# Fitting a minibinder to a GNAT family acetyltransferase

An exposed strand edge needs backbone hydrogen bonds, a nonpolar patch needs side chains of matching shape, and acidic loops need partners that can make up for the water they displace. This site has all three, side by side, for a 73-residue minibinder to cover. The target is an acetyltransferase (GNAT) family protein from Bradyrhizobium, possibly one domain of it. All structures and outcomes here are computed by a model, so they are plausible predictions that no measurement has verified.

Target sequence: MPGWGRFDDDELIGIIAFHDDWVEQLYVLPGAQGRGVGTELLDVAKGAFERLELWTFQRNSPARRFYEARGFALVEQTDVARNEEREPDARYLWTCKPLDLRPTVV

Starting binder: PRLVKFQFGPASAARGSREASIRFLRRVIRMVQRMIEEMDEDDRAQRRALRRFMRTLRRFIAEFRALIRRARR

The predicted pose of the binder on its target:
Amino acid sequence: MPGWGRFDDDELIGIIAFHDDWVEQLYVLPGAQGRGVGTELLDVAKGAFERLELWTFQRNSPARRFYEARGFALVEQTDVARNEEREPDARYLWTCKPLDLRPTVV
Amino acid sequence: PRLVKFQFGPASAARGSREASIRFLRRVIRMVQRMIEEMDEDDRAQRRALRRFMRTLRRFIAEFRALIRRARR
Repeated sequence: MPGWGRFDDDELIGIIAFHDDWVEQLYVLPGAQGRGVGTELLDVAKGAFERLELWTFQRNSPARRFYEARGFALVEQTDVARNEEREPDARYLWTCKPLDLRPTVV
Repeated sequence: PRLVKFQFGPASAARGSREASIRFLRRVIRMVQRMIEEMDEDDRAQRRALRRFMRTLRRFIAEFRALIRRARR
């Protein structure tokens, strides 16, 4: 599983891990958040693939806002979680060339 | 800003330094421990996910150590 670590001097302050075009882990220390570290790490994955997918918990509003602000679109939600955390999750998709996937609102 | 590429598991570590991988994984474990300490106490699902991730990292370290021991025989 390839990945990247972001260092501030000798301190590791963020990591990304991805498996093919899936973002498996993206973590930034709370004290380092808001400094563009998460965007920097996500851009590594965007540079390697034409599309990316990930899961995040539905109630993790900060993560969902972060991904939505960076071009990820919600494509699936579960009402019954099959993960070990027993938490409903949401699947997001990013593509390097935007597709018009906006649903019709009626 | 200093970005460093790593392999998290030995199955994908073709010829990398196994000892350097162990050192990196220990740093990731310390970082995740700090995240858990600083988290909101009512974010229980995310805390469980981070603890599961640390368990995976500890397993990878053990696998790297086993490979180092085998190569020295």

The binder's strand pairs with the target's around G3 and G5. Its first helix covers target L12, I15 and L29, and its second runs past target Y27 and F57 to the loop carrying E84 and E85. Each variant is made from the best design so far and compared with it.

## L3V + Q7E + R52E

Binder L3 rests on target W4 and R6, binder Q7 grazes target M1 and P2, and binder R52 forms salt bridges with target E84 and E85. What happens with valine at the first position and glutamate at the others?

Result: Computed binding goes down, and the starting design stays. V3 adds contact with target E40 and E7 hydrogen-bonds to the target M1 backbone, but E52 leaves the interface. Putting an acid beside an acidic loop is a plausible cost, though no replacement is isolated here.

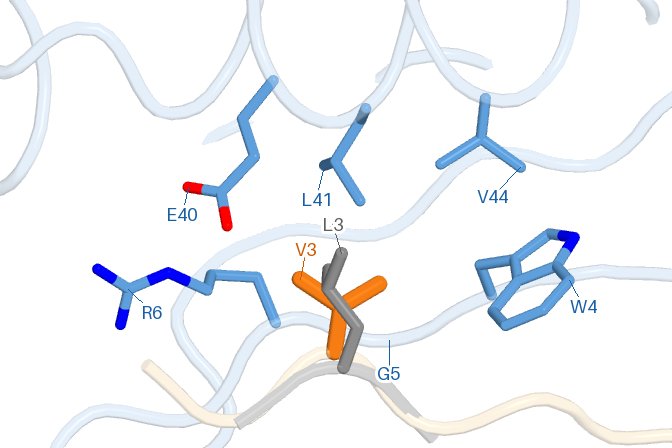
L3V near target W4, R6 and E40, with the old side chain gray, the new one orange and target residues blue. Throughout, dashed lines are the polar contacts of just the one model drawn; some don't hold up in repeat predictions, and the text doesn't count them.

## A49K

Binder A49, in the second helix, sits against target F57 and E85. How does a long, positively charged lysine fare there?

Result: The variant is predicted to bind more tightly, and A49K is carried forward. K49 touches the same residues, while binder R2 loses some contact with target F7 and D9. Lysine may offer more packing surface and a charge suited to the acidic loop, although no salt bridge appears.

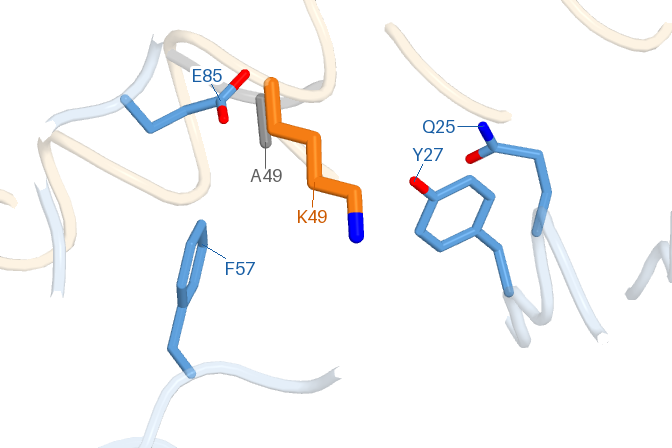
A49K with target Q25, Y27, F57 and E85.

## R2Y + L50A

Binder R2, in a loop, pairs its backbone with target F7, and binder L50, in the second helix, leans on target Y27. What if they become tyrosine and alanine?

Result: Predicted binding is reduced, so neither is kept. Y2 holds the backbone bond, lies against target F7 and hydrogen-bonds to target D10, while A50 scarcely reaches target Y27. Uncovering that ring or removing a positive charge near target acids could each be responsible.

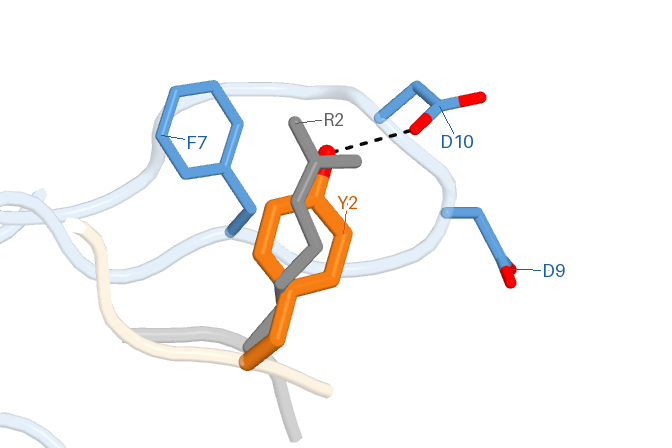
R2Y beside target F7, D9 and D10.

## V4F

In the binder's strand, V4 bonds backbone to backbone with target G5 and touches target F7. What does phenylalanine do here?

Result: The replacement is computed to be unfavorable, and valine stays. F4 has the same partners, so the contacts do not explain the change. Valine's compact, branched shape may suit the paired strand better.

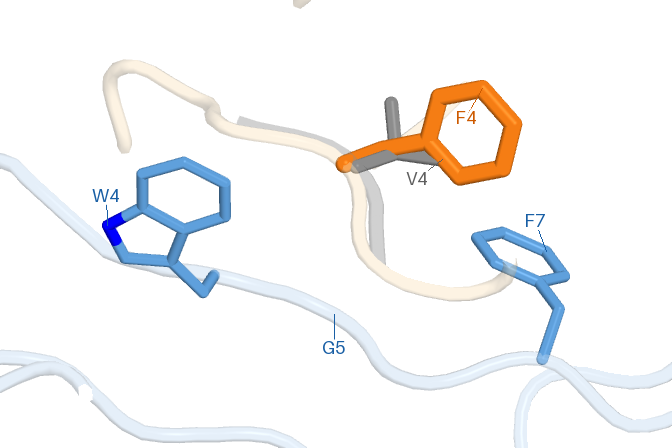
V4F with target W4, G5 and F7.

## K5P + F8L + D42E

Binder K5 lies on target W4, and binder D42 brushes target R59. Binder F8, just past the strand, bonds to the backbone of target M1 and contacts target M1, P2, G3 and A17. What follows from replacing all three?

Result: Predicted binding is essentially unchanged, and the variant is set aside. P5 still meets target W4, L8 retains target M1 and A17, and E42 has no lasting partner. New packing by binder F6 and Q7 may offset leucine's smaller reach.

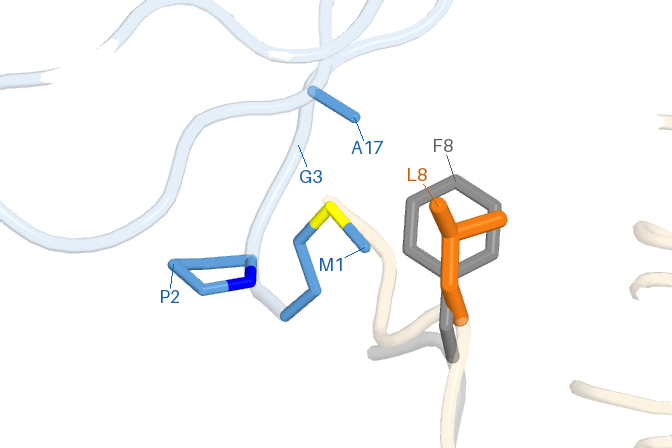
F8L among target M1, P2, G3 and A17.

## L3I + Q46R

Binder L3 contacts target W4 and R6, while Q46 in the binder's second helix touches target F57. How do isoleucine and arginine compare?

Result: Computed binding goes down sharply, and both are dropped. The old contacts persist and I3 also reaches target V44, so the contacts leave this large loss unexplained. Either replacement could be the cause.

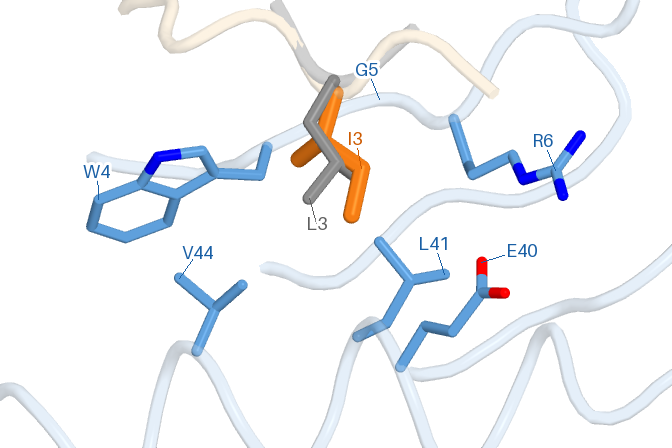
L3I near target W4, R6 and V44.

## F6Y + R48K

Binder F6 pairs its backbone with target G3, and R48 in the binder's second helix touches target E85 and hydrogen-bonds to its backbone. What comes of two conservative replacements?

Result: Predicted binding stays about level, and neither is adopted. Y6 keeps the pairing and touches target F7, while K48 shifts its hydrogen bond to the target E84 backbone. Each probably preserves enough of the original chemistry to fill the same role.

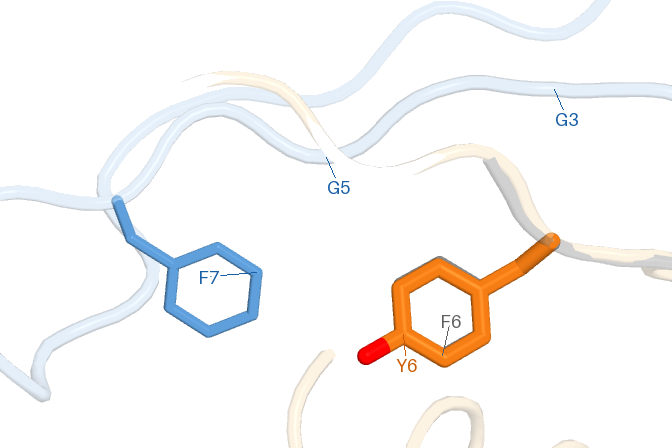
F6Y with target G3, G5 and F7.

## R52Y

Binder R52 pairs its charge with target E84 and E85. What happens when a neutral tyrosine takes its place?

Result: This variant is predicted to bind more weakly, so arginine remains. Y52 makes no stable contact, binder K49 loses target F57 and E85, and binder D43 ends up near the like-charged target E87. As the variant containing R52E also suggests, positive charge here probably anchors the helix to the acidic loop.

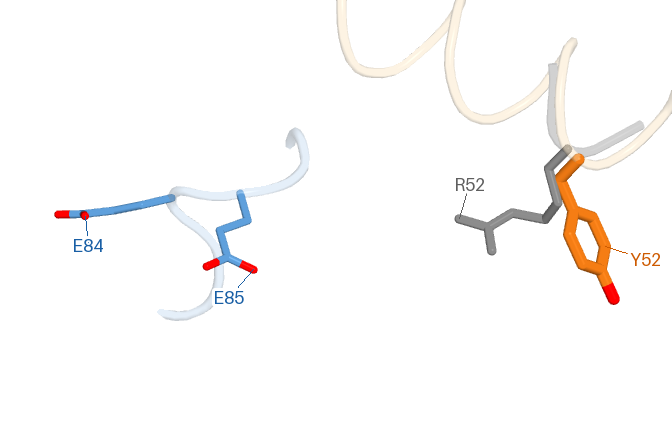
R52Y with target E84 and E85.

## E38P + L50T

Binder E38, late in the first helix, touches target P30, and binder L50 rests on target Y27. What do proline and threonine do in their places?

Result: Computed binding is much the same, and the best design so far stands. P38 loses target P30, while T50 both touches target Y27 and hydrogen-bonds to it. Binder V32 also reaches that ring, so gains and losses may balance.

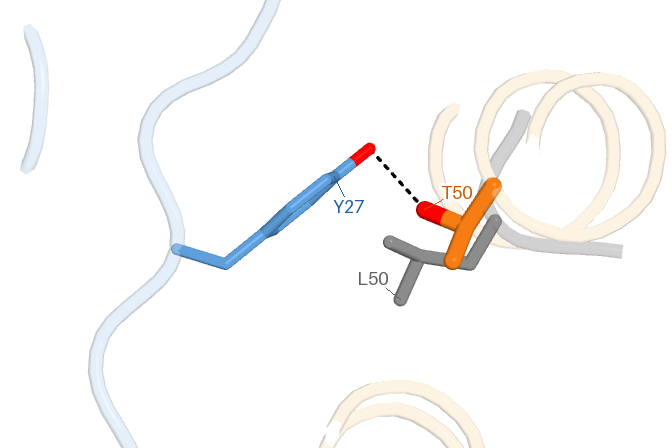
L50T beside target Y27.

## F8L + G9E

In the loop after the binder's strand, F8 spans target M1, P2, G3 and A17, while binder G9 has no regular partner. What if they become leucine and glutamate?

Result: Predicted binding is improved, and both join A49K. L8 keeps the backbone bond to target M1 and contact with M1 and A17. E9 now lies against target M1 and hydrogen-bonds to its backbone. This added hold on the chain's end is a likely reason, since an earlier variant with F8L was neutral, but G9E is not tested alone.

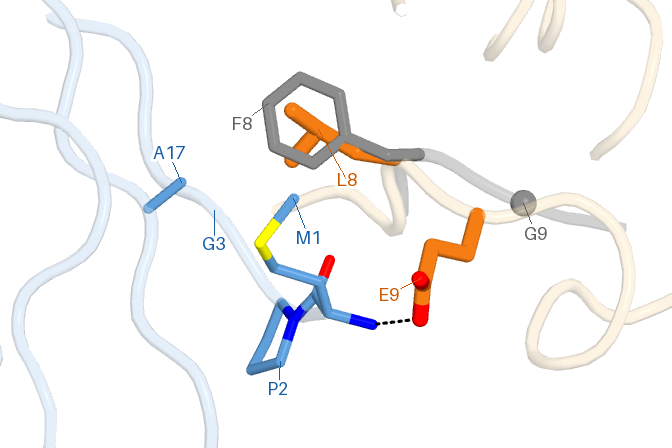
F8L + G9E with target M1, P2, G3 and A17.

## L8N

Binder L8 touches target M1 and A17 and bonds to the M1 backbone. How does asparagine, similar in size but polar, fare?

Result: By the model, the variant is far less likely to bind, and leucine stays. N8 still touches target M1 but loses both the backbone bond and target A17. Phenylalanine and leucine each keep these, suggesting that a nonpolar side chain seats this loop.

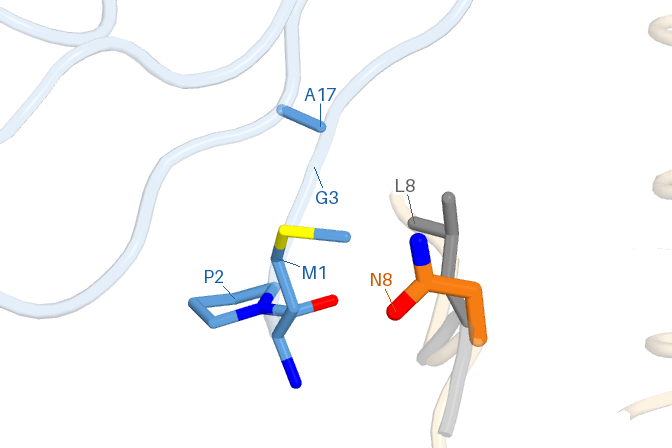
L8N among target M1, P2, G3 and A17.

## M31F

From the first helix, binder M31 reaches target L12, I13, G14, I15 and L29. What does an aromatic ring do on this nonpolar patch?

Result: Predicted binding is about unchanged, so the variant is not carried forward. F31 adds target Y27, but binder F24 loses target G5 and L12, and binder V28 also loses L12. The ring seems to gain packing at its neighbors' expense.

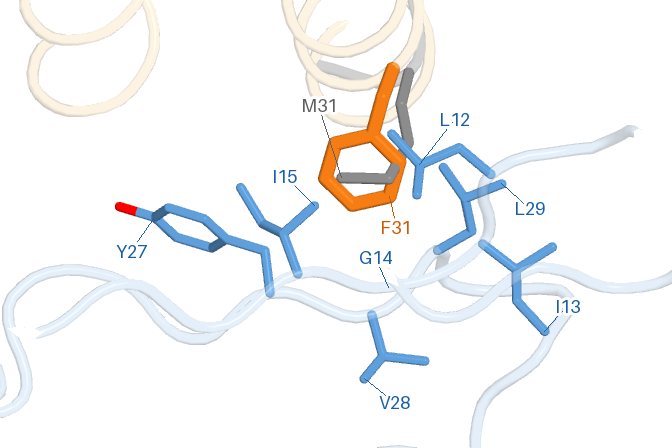
M31F with target L12, I15, Y27 and L29.

## G16A + F24M + M31F

In the binder's first helix, G16 has no consistent target contact, F24 meets target G5, F7 and L12, and M31 covers the nonpolar patch. What happens when they change together?

Result: Computed binding goes up, and all three are kept. A16 remains off the interface, M24 touches target F7 and L12, and F31 again adds target Y27. M31F alone was neutral, so the gain appears to need at least one of the others. Flexible methionine may fit better beside the new ring, and alanine may steady the helix.

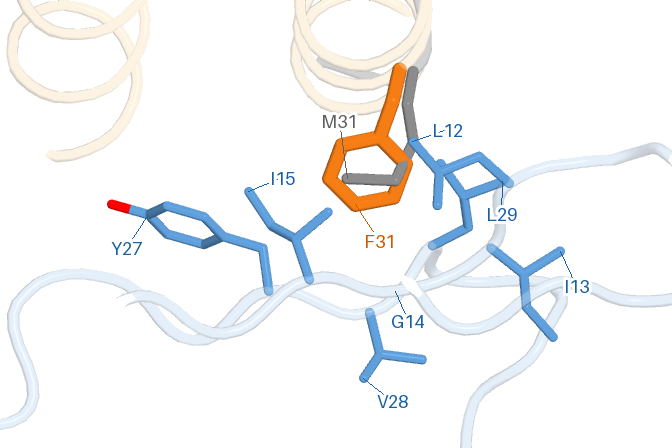
M31F near target L12, I13, G14, I15, Y27 and L29.

## K5P

Binder K5, within the strand, lies against target W4. What is the effect of proline on its own?

Result: Computed binding holds roughly steady, and lysine is retained. P5 still touches target W4, while binder Q7 gains target P2 and binder L3 loses target E40. Proline lacks a backbone NH, but binder residues 4 and 6 make the flanking bonds to the target, which may explain the tolerance.

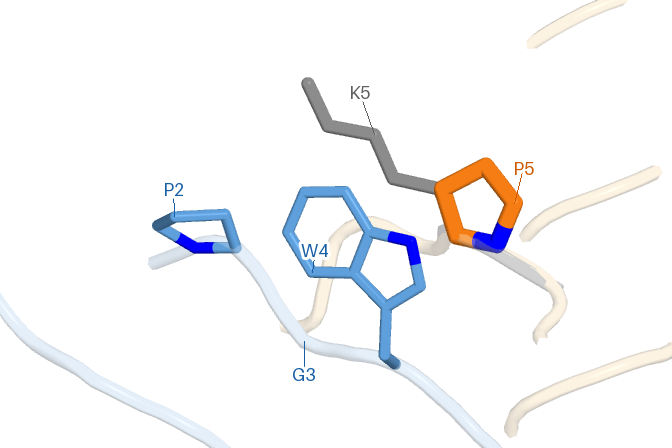
K5P with target P2, G3 and W4.

## F6W + E38L + D43E

Binder F6 now rests on target G3 and W4 as well as bonding to the G3 backbone. Binder E38 touches target P30, and binder loop residue D43 has no firm partner. How do tryptophan, leucine and glutamate fare?

Result: The combination is computed to be unfavorable and is discarded. W6 and L38 keep the old contacts, and E43 grazes target R59. Elsewhere, binder L8 loses target A17, binder F53 loses target Y27, and binder R34 loses its salt bridge to target E11. These scattered losses may account for the decline, but cannot be assigned to one replacement.

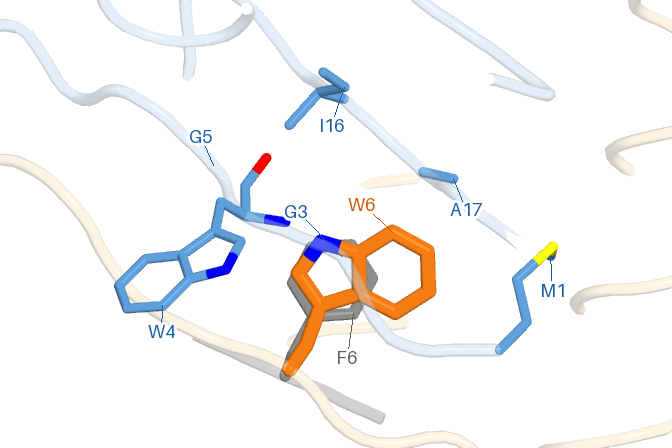
F6W with target M1, G3, W4 and A17.

## F6W

Binder F6 sits against target G3 and W4. What does tryptophan do as the only replacement?

Result: Predicted binding is reduced, and phenylalanine stays. W6 extends to target G5 and I15, and new polar contacts form elsewhere. However, binder L8 no longer packs against target M1 and A17, and binder M24 loses target L12. The larger ring probably crowds its neighbors out of useful positions.

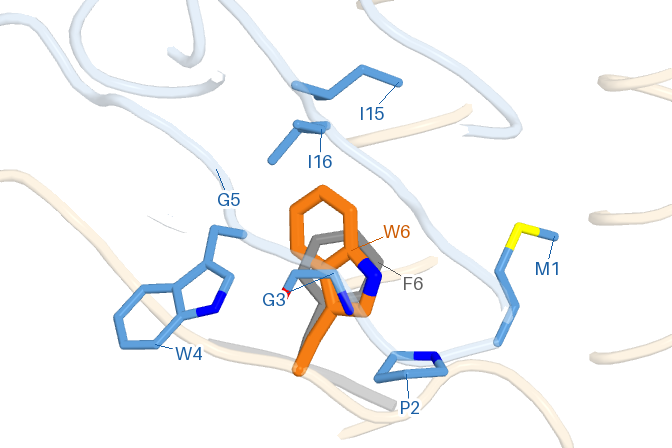
F6W near target G3, W4, G5 and I15.

## F6W + L50Y

Binder F6 contacts target G3 and W4, and binder L50 contacts target Y27. What happens with larger side chains at both?

Result: The variant is predicted to bind much more weakly and is not kept. W6 reaches target A17, which binder L8 loses. Y50 touches target Y27, which binder M35 loses. The drop exceeds that for F6W alone, suggesting that tyrosine adds a cost in this setting, perhaps by crowding target Y27.

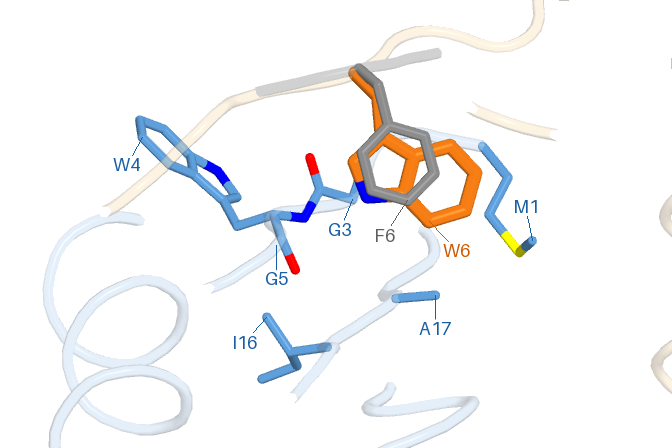
F6W among target G3, W4, G5 and A17.

## The final design

The best design overall carries F8L + G9E + G16A + F24M + M31F + A49K. It is predicted to bind far more tightly than the starting binder, and the model is confident in its interface.

Final binder: PRLVKFQLEPASAARASREASIRMLRRVIRFVQRMIEEMDEDDRAQRRKLRRFMRTLRRFIAEFRALIRRARR

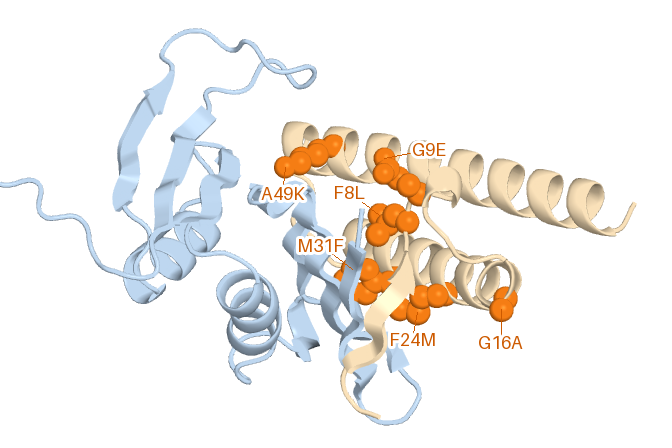
The final complex, with the target pale blue, the binder pale orange and side chains that differ from the start as orange spheres.

## What this target wants from a binder

Along the target's exposed edge, the predictions favor backbone bonds from binder positions 2, 4, 6 and 8 to target F7, G5, G3 and M1. They prefer compact valine at 4, a single aromatic ring at 6 and a nonpolar residue at 8, with leucine there doing well alongside glutamate at 9. Leucine is the safer choice at 3, although its alternatives appear only with other replacements.

Over the central patch, they favor nonpolar side chains that fit together: binder M24, V28, F31 and M35, with L50 and F53 against target Y27. Behind the interface, binder A16 accompanies the favorable M24 and F31 pairing. At the acidic loop, they favor positive residues, with arginine or lysine at binder position 48, lysine at 49 and arginine at 52.

The predictions argue against losing the charge at binder position 52, placing asparagine at 8, or adding bulk through V4F, F6W or, at least alongside F6W, L50Y. A larger side chain can gain contacts while its neighbors lose theirs, so each replacement is best judged across the whole interface.